# A nanobody on a clostridial DnaJ domain-containing protein

The nanobody covers a mostly helical surface of a DnaJ domain-containing protein from Clostridia, where arginines and a glutamate accompany a patch of aromatic side chains. All structures and binding effects here come from calculation, not experiment.

Target sequence: MPNPFETLGIDRAADRKAIHQAYRSLARRWHPDRFAAGPERAWAEGRMVEINSAYAECLRLAGSPSLEEESALADAEQLLRDNQPMHARRLLMGMAGRCPQWNYLFGRALSMLNEHEKAATYLGVAARQRPDNVEYARAYQEAEGKLYASRKHAFRRIFARGG

Starting nanobody: QVQLQESGGGLVQAGGSLRLSCAASGSTIRNLIVGWYRQAPGKQREFVAISDSTSANYAGSVKGRFTISRDNAKNTVYLQMNSLEPEDTAVYYCNVRTDDGSYWGQGTQVTVSA

Here is the predicted structure of the unmutated complex.
């Protein structure tokens, strides 16, 4: 199958709303009733079949990374496993696409760098983007707990000194 | 609103070639359906060629002899006509279809002499 995002004329990172909007425009433009009976209507009917197929495939792939992005995301995850969060952050910041997995890995990198407020922000985005993903939800809850504990510790240190 | 201006018509002997141009203004044609139709004297307008950005379709009588193309940078549609026959004599009309309607040029005369 050709690239279904190219068939709809939209970016590979398009969300479901953008996919639906592109489909509605193409379906209106290619509606067979707008063509006189004969070869042009037959051609339009064939184009509608292709557009319908691409729409279904884009919805299935929505938020999924490209093959090149999948490789970069795998490298970033390995760097995190090797306790190299600064390198993982740098690699992730160089990527154009920010899919749910990107948000998850970036938030994990920030958490390992003790940037707990930012970590919770990105992990929260990933968890909302994929609410059925148990790991994203777990990571978000962990980051929120670390943020709360960090604020609590800073508060206690200030008041202990002030006496 | 799309405006279309055809050019390139004229008188040509049978077996010859012509290239018709259709300059569009008021909208880009990049993602639009474009086509060519023709009308001979005393006959109904008939389909010649139609395309989108990825494919094209032709009337059986012109398949293999005519080619529709476009140049998005110039916002122009072309019809390359080879192996012309007297039966190809007609006024040729450019057509562009948008989400909301279709637009036509004023036509350019092609006359093929025996």
């Amino acid at each position: 199958m050709p690239n279904p995002f190219e068939t709809l004329g939209i970016d590979r990172a398009a969300d479901r709303k953008a996919i639906h909007q592109a489909y509605r425009s193409l379906a209106r433009r290619w509606h067979p009733d707008r063509f006189a009976a004969g070869p042009e209507r037959a051609w339009a009917e064939g184009r509608m079949v292709e557009i319908n197929s691409a729409y279904a495939e884009c919805l299935r792939l929505a938020g999924s990374p490209s093959l090149e992005e999948e490789s970069a995301l795998a490298d970033a995850e390995q760097l995190l496993r090797d306790n190299q969060p600064m390198h993982a952050r740098r690699l992730l910041m160089g990527m154009a696409g920010r899919c749910p997995q990107w948000n998850y890995l970036f938030g994990r990198a920030l958490s390992m760098l003790n940037e707990h407020e930012k970590a919770a922000t990105y992990l929260g985005v990933a968890a909302r983007q994929r609410p059925d993903n148990v790991e994203y939800a777990r990571a978000y809850q962990e980051a929120e707990g670390k943020l709360y504990a960090s604020r609590k510790h800073a508060f206690r240190r200030i008041f202990a000194r002030g006496g | 609103q799309v405006q279309l201006q055809e050019s390139g018509g004229g008188l040509v002997q049978a077996g010859g070639s012509l290239r018709l141009s259709c300059a569009a203004s008021g909208s880009t044609i990049r993602n639009l359906i474009v086509g060519w139709y023709r009308q001979a004297p005393g006959k109904q307008r008939e389909f010649v060629a139609i395309s989108d950005s990825t494919s094209a379709n032709y009337a059986g009588s012109v398949k293999g002899r005519f080619t529709i193309s476009r140049d998005n940078a110039k916002n122009t549609v072309y019809l390359q006509m080879n192996s012309l026959e007297p039966e190809d004599t007609a006024v040729y009309y450019c057509n562009v279809r948008t989400d909301d309607g279709s637009y036509w040029g004023q036509g350019t005369q092609v006359t093929v002499s025996a």

Numbering is sequential along each chain, not by an antibody scheme. The target's aromatic W30, F35 and W43 meet the binder's I33, I50 and D52, while CDR3 lies against target R29 and R34. The binder's framework residues Y37 and F47 reach target E40. Each variant is built on and compared with the incumbent, the best design so far.

## The CDR loops around target W43 and R34

With L32Q/N57Y, predicted binding is essentially unchanged, and the starting design stays. Binder L32 in CDR1 only grazes target R29, while N57 in CDR2 hydrogen-bonds to the backbone of target P39 and rests on W43. The variant cannot be placed reliably, so its contacts offer no explanation.

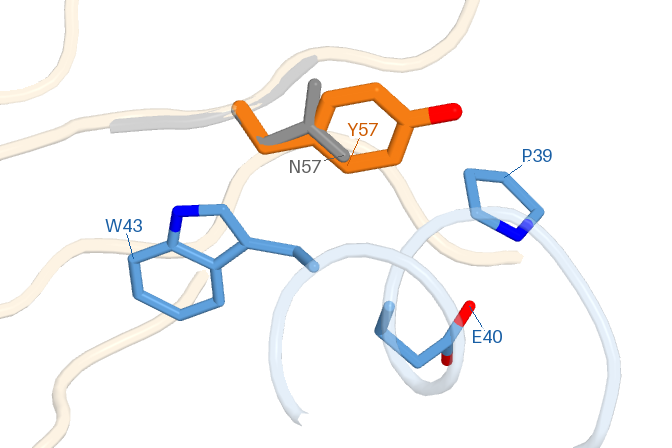
N57Y overlaid on the earlier pose near target P39, E40 and W43, with the old side chain gray, the new orange and target residues blue. The close-ups each come from a single predicted structure, whose polar contacts are dashed; the text follows the consensus of the predictions, so the two can differ.

I33L/D99E is a poorer predicted binder. Binder I33 sits against target R29, W30 and F35, and D99 in CDR3 forms a salt bridge with target R29. Both replacements keep the chemistry but alter shape or reach, which may matter here, though the new pose is uncertain.

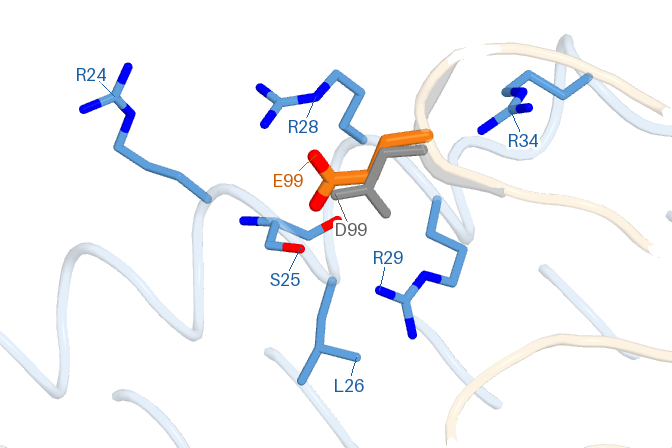
D99E overlaid on the earlier pose near target S25, R28, R29 and R34.

Computed binding goes up sharply with N57V/S102D, which becomes the incumbent. Valine gives up the backbone hydrogen bond and lays a nonpolar surface against target P39 and W43. In CDR3, aspartate turns a marginal contact with target R34 into a salt bridge. Binder I33 also gains contact with target W43, and D99 with target S25. Both replacements suit their surroundings, but their contributions cannot be separated.

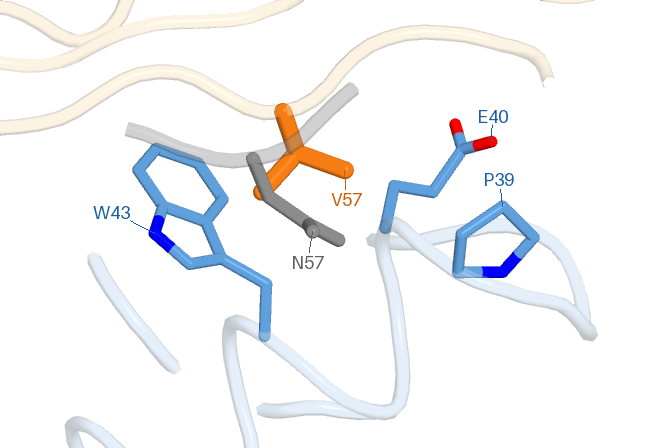
N57V beside target P39, E40 and W43.

The calculation strongly disfavors I50R/D102G. No dependable pose emerges, but the variant puts a long, charged side chain where binder I50 lay against target F35 and W43, and removes the carboxylate paired with target R34. Either could be costly.

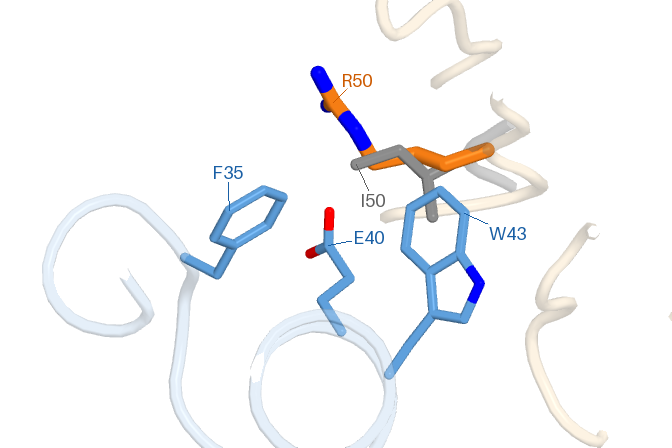
I50R beside target F35, E40 and W43.

## The target's R34–F35 loop and its neighbors

S51I/R97K leaves predicted binding about level and is not kept. Binder position 51 in CDR2 only brushes target W43 with either residue. In CDR3, lysine preserves arginine's hydrogen bond to the target R34 backbone and its contact with F35, and also leans on R34. Binder Y37 adds packing with target E40, and T54 a hydrogen bond to target R47. Another long, positive side chain thus seems acceptable at 97.

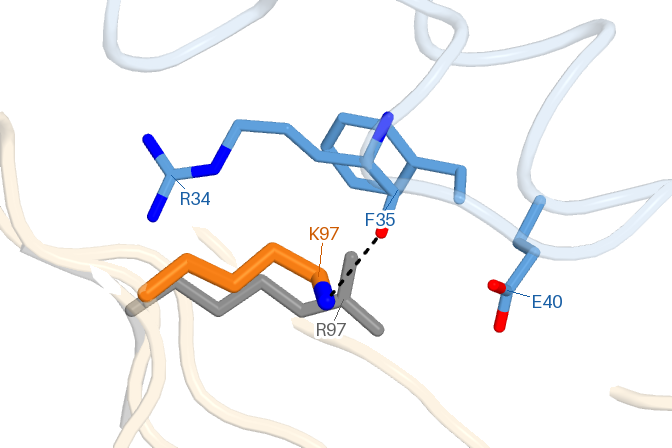
R97K beside target R34, F35 and E40.

For N31E/R97L, predicted binding is greatly reduced. Binder N31 in CDR1 had a backbone hydrogen bond with target R29. Leucine at 97 cannot supply the side-chain hydrogen bond that arginine and lysine offer the target's loop. That is a plausible cause, but there is no reliable pose, and N31E may contribute.

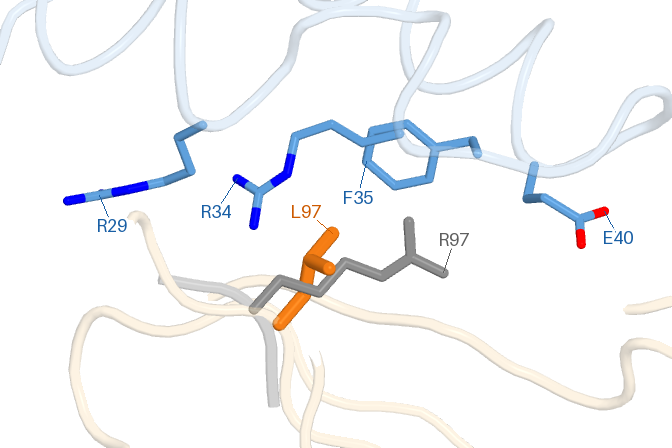
R97L beside target R29, R34, F35 and E40.

Computed binding goes down with S55N/D102S. Binder position 55 in CDR2 loses its hydrogen bond to target W43, and 102 its salt bridge to target R34, leaving only glancing contacts. Binder I33 also parts from target W43, and V57 from target P39. The polar links may help seat the nearby nonpolar groups.

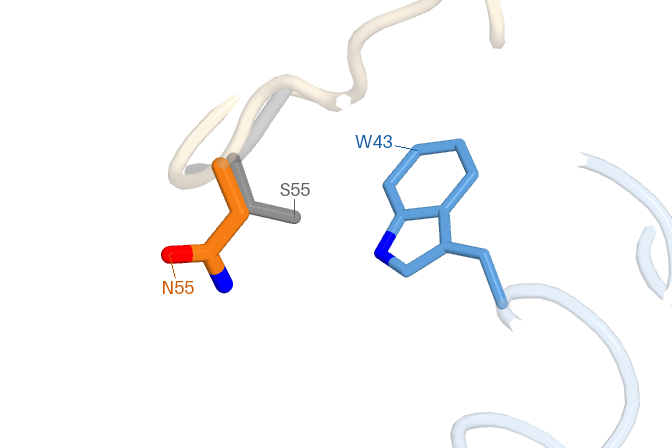
S55N beside target W43.

## CDR3 and the target's arginines

T98F/D99M is disfavored by the calculation. Binder position 98 keeps its backbone hydrogen bond to target R34. Methionine at 99 lies against target S25 and R28 but forfeits aspartate's hydrogen bond to S25 and salt bridge with R29, and binder G101 loses its backbone bond to target R34. Nonpolar contact seems a poor exchange on this charged surface.

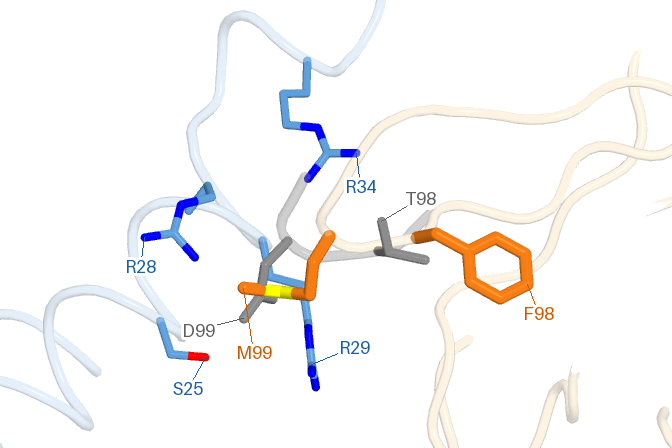
T98F/D99M beside target S25, R28, R29 and R34.

T28S/G101D is a better predicted binder and takes over as incumbent. Binder position 28 in CDR1 has no lasting target contact before or after, and 101 keeps its backbone bond to target R34. The contacts do not explain the gain, although extra negative charge may suit the nearby arginines.

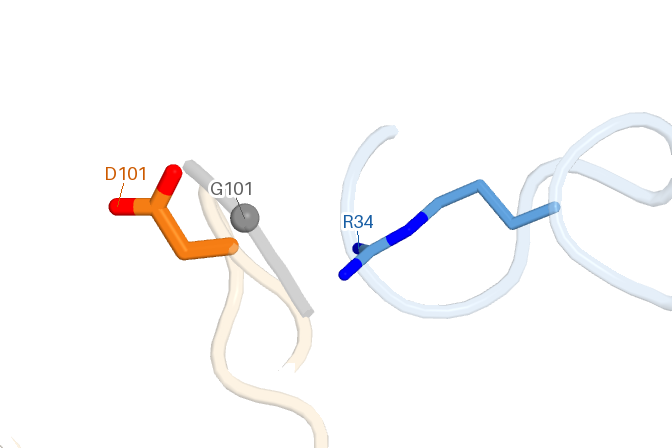
G101D beside target R34.

Predicted binding is reduced by I50V/D102N. The smaller valine still meets target W43 but no longer F35, and neutral asparagine loses the salt bridge to target R34. New contacts from binder Y37 and R97 to target E40 apparently fail to compensate.

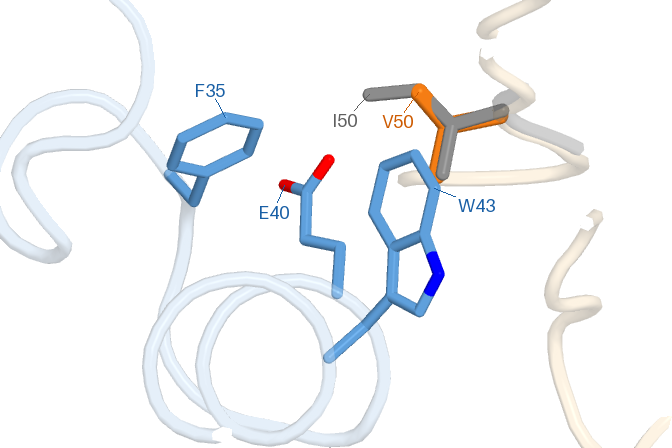
I50V beside target F35, E40 and W43.

With D99N/D102E, computed binding falls. Binder D99 engaged target S25, R29 and R34, whereas asparagine makes just a hydrogen bond to R29. Glutamate at 102 retains the charge but finds no steady partner, suggesting that the salt bridge to target R34 depends on side-chain length too.

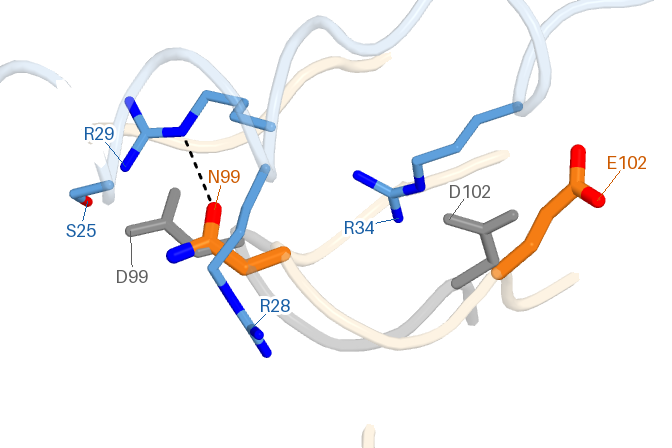
D99N/D102E beside target S25, R28, R29 and R34.

## The aromatic patch and its polar rim

S51M/V57W is a much poorer predicted binder. Methionine at 51 makes no stable contact. Tryptophan at 57 trades target P39 for W30 and R47 while staying on W43. Some contacts form elsewhere, but binder I33 loses target F35 and W43, and binder D52 also loses W43. The large ring seems to disturb the fit across the patch.

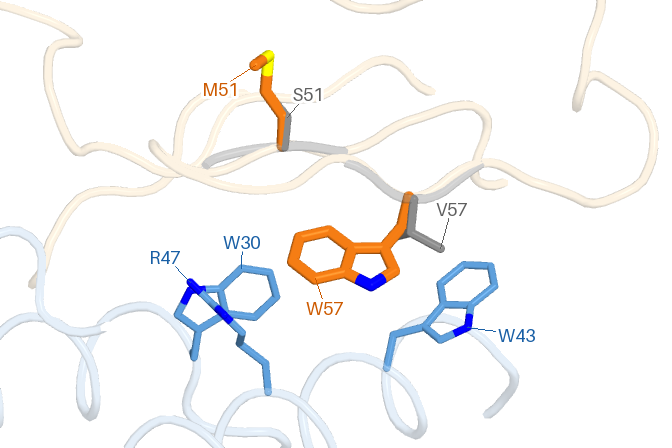
S51M/V57W near target W30, W43 and R47, with the old binder overlaid on the new pose.

Computed binding drops steeply with S51W/D52S. Binder position 51 still only skims target W43. Serine at 52 stays against target W30 and W43 but cannot form aspartate's salt bridge with R47. That loss is a likely cause, though the bulk at 51 could also matter.

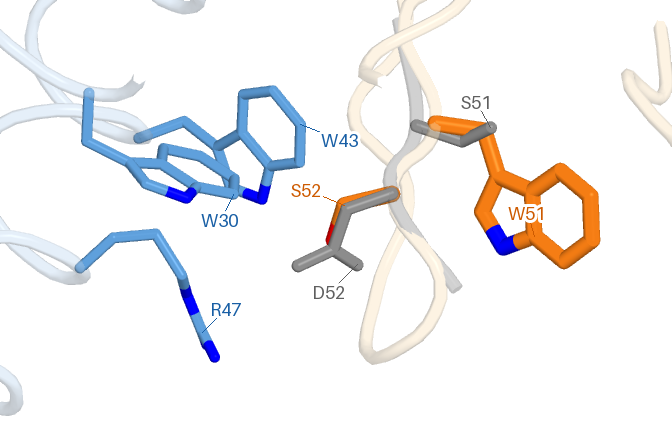
S51W/D52S beside target W30, W43 and R47.

R97T/D102G is heavily disfavored by the calculation. It removes binder side chains that held target R34 by both backbone and charge, one of which also rested on F35. The pose is unresolved, so a loosened hold on this loop is only an inference.

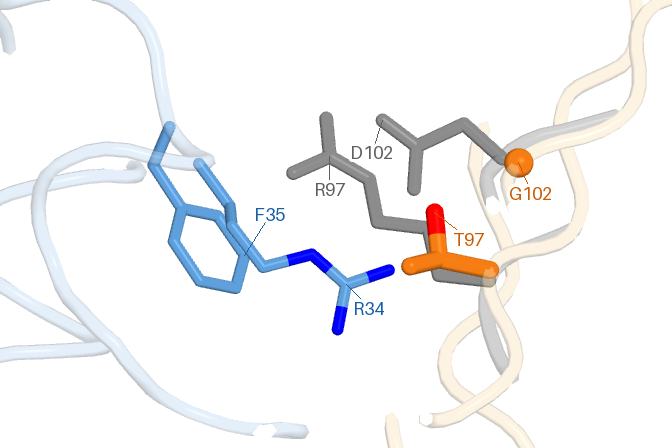
R97T/D102G overlaid on the earlier pose near target R34 and F35.

For D52K/R97Y, predicted binding is far lower. Lysine puts a positive charge where binder D52 paired with target R47, and tyrosine replaces the flexible arginine beside target R34 and F35. Repulsion and poor fit are both plausible, but no trustworthy pose is available.

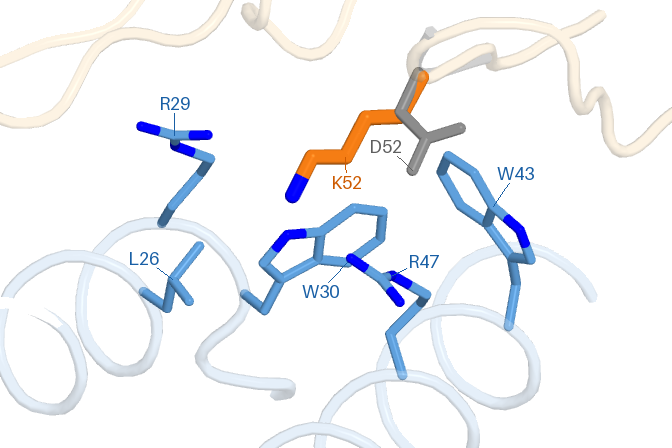
D52K overlaid on the earlier pose near target W30, W43 and R47.

S51F/V57A sends computed binding down sharply. Phenylalanine at 51 hardly reaches target W43, while alanine at 57 keeps W43 but loses P39. Binder Y37 gains a hydrogen bond to target E40. Alanine may be too small, although a large residue at 51 again clouds the interpretation.

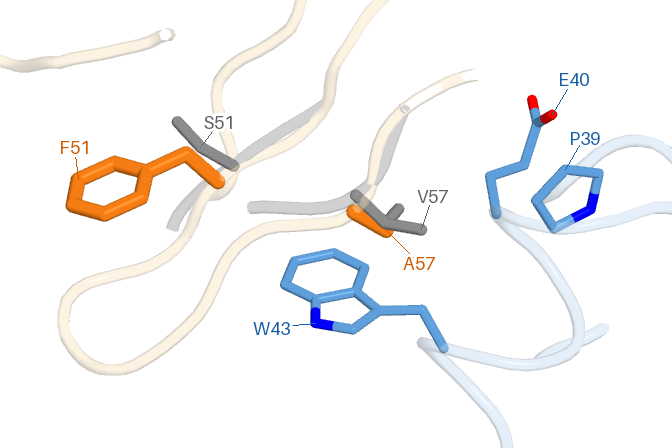
S51F/V57A beside target P39, E40 and W43.

Predicted binding is improved with L32T/I50T, the new incumbent. Binder position 32 has no steady target contact either way. Threonine at 50 gives up target F35 and keeps W43, as valine did, but its hydroxyl also hydrogen-bonds to target E40. That glutamate gains a hydrogen bond from binder Y37, packing from V57 and a salt bridge from R97. This network may outweigh the lost packing of binder F47 on target P39 and of D99 on target R29, though L32T could share the credit.

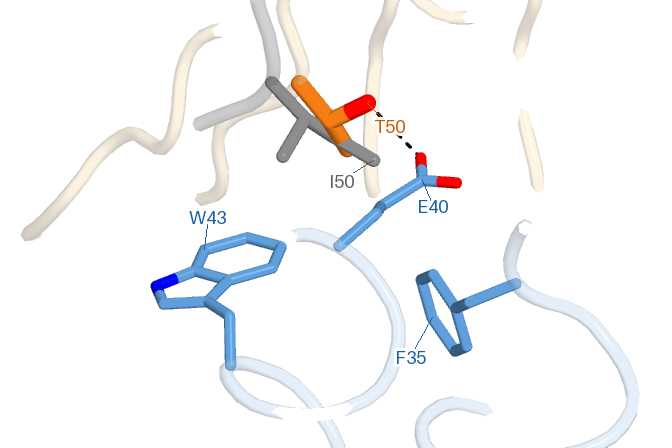
I50T beside target F35, E40 and W43.

## The whole interface

The best design overall carries T28S/L32T/I50T/N57V/G101D/S102D. It is a far better predicted binder than the start, and its interface is modelled with confidence.

Final nanobody: QVQLQESGGGLVQAGGSLRLSCAASGSSIRNTIVGWYRQAPGKQREFVATSDSTSAVYAGSVKGRFTISRDNAKNTVYLQMNSLEPEDTAVYYCNVRTDDDDYWGQGTQVTVSA

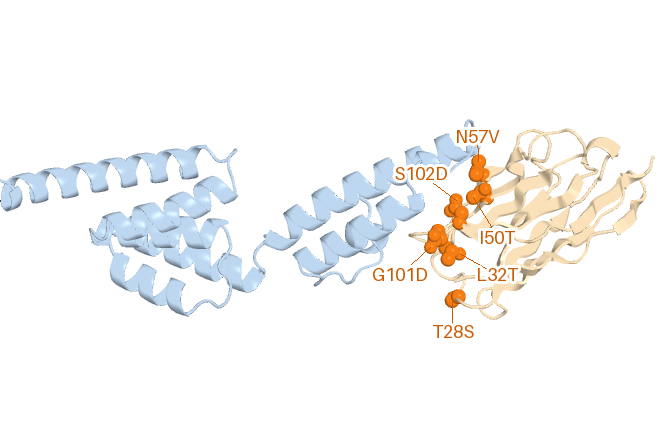
The final complex, with the target pale blue, the binder pale orange and side chains that differ from the start as orange spheres.

Because replacements came in pairs, preferences at single positions are inferences. Toward the target's arginines, the predictions favor binder aspartates: D52 for R47, D99 for R29 and D102 for R34, with D100 also pairing with target R28 in the final model. Binder position 97 appears to need a long, positive side chain that can hydrogen-bond to the target R34 backbone.

On the aromatic patch, the predictions favor compact, branched binder residues: I33, V57 and T50, whose hydroxyl also serves target E40. Binder S55 adds a hydrogen bond to target W43. The calculations argue against neutralizing the aspartates at 52, 99 or 102, placing positive charge at 50 or 52, putting an uncharged residue at 97, or exchanging V57 for tiny alanine or bulky tryptophan.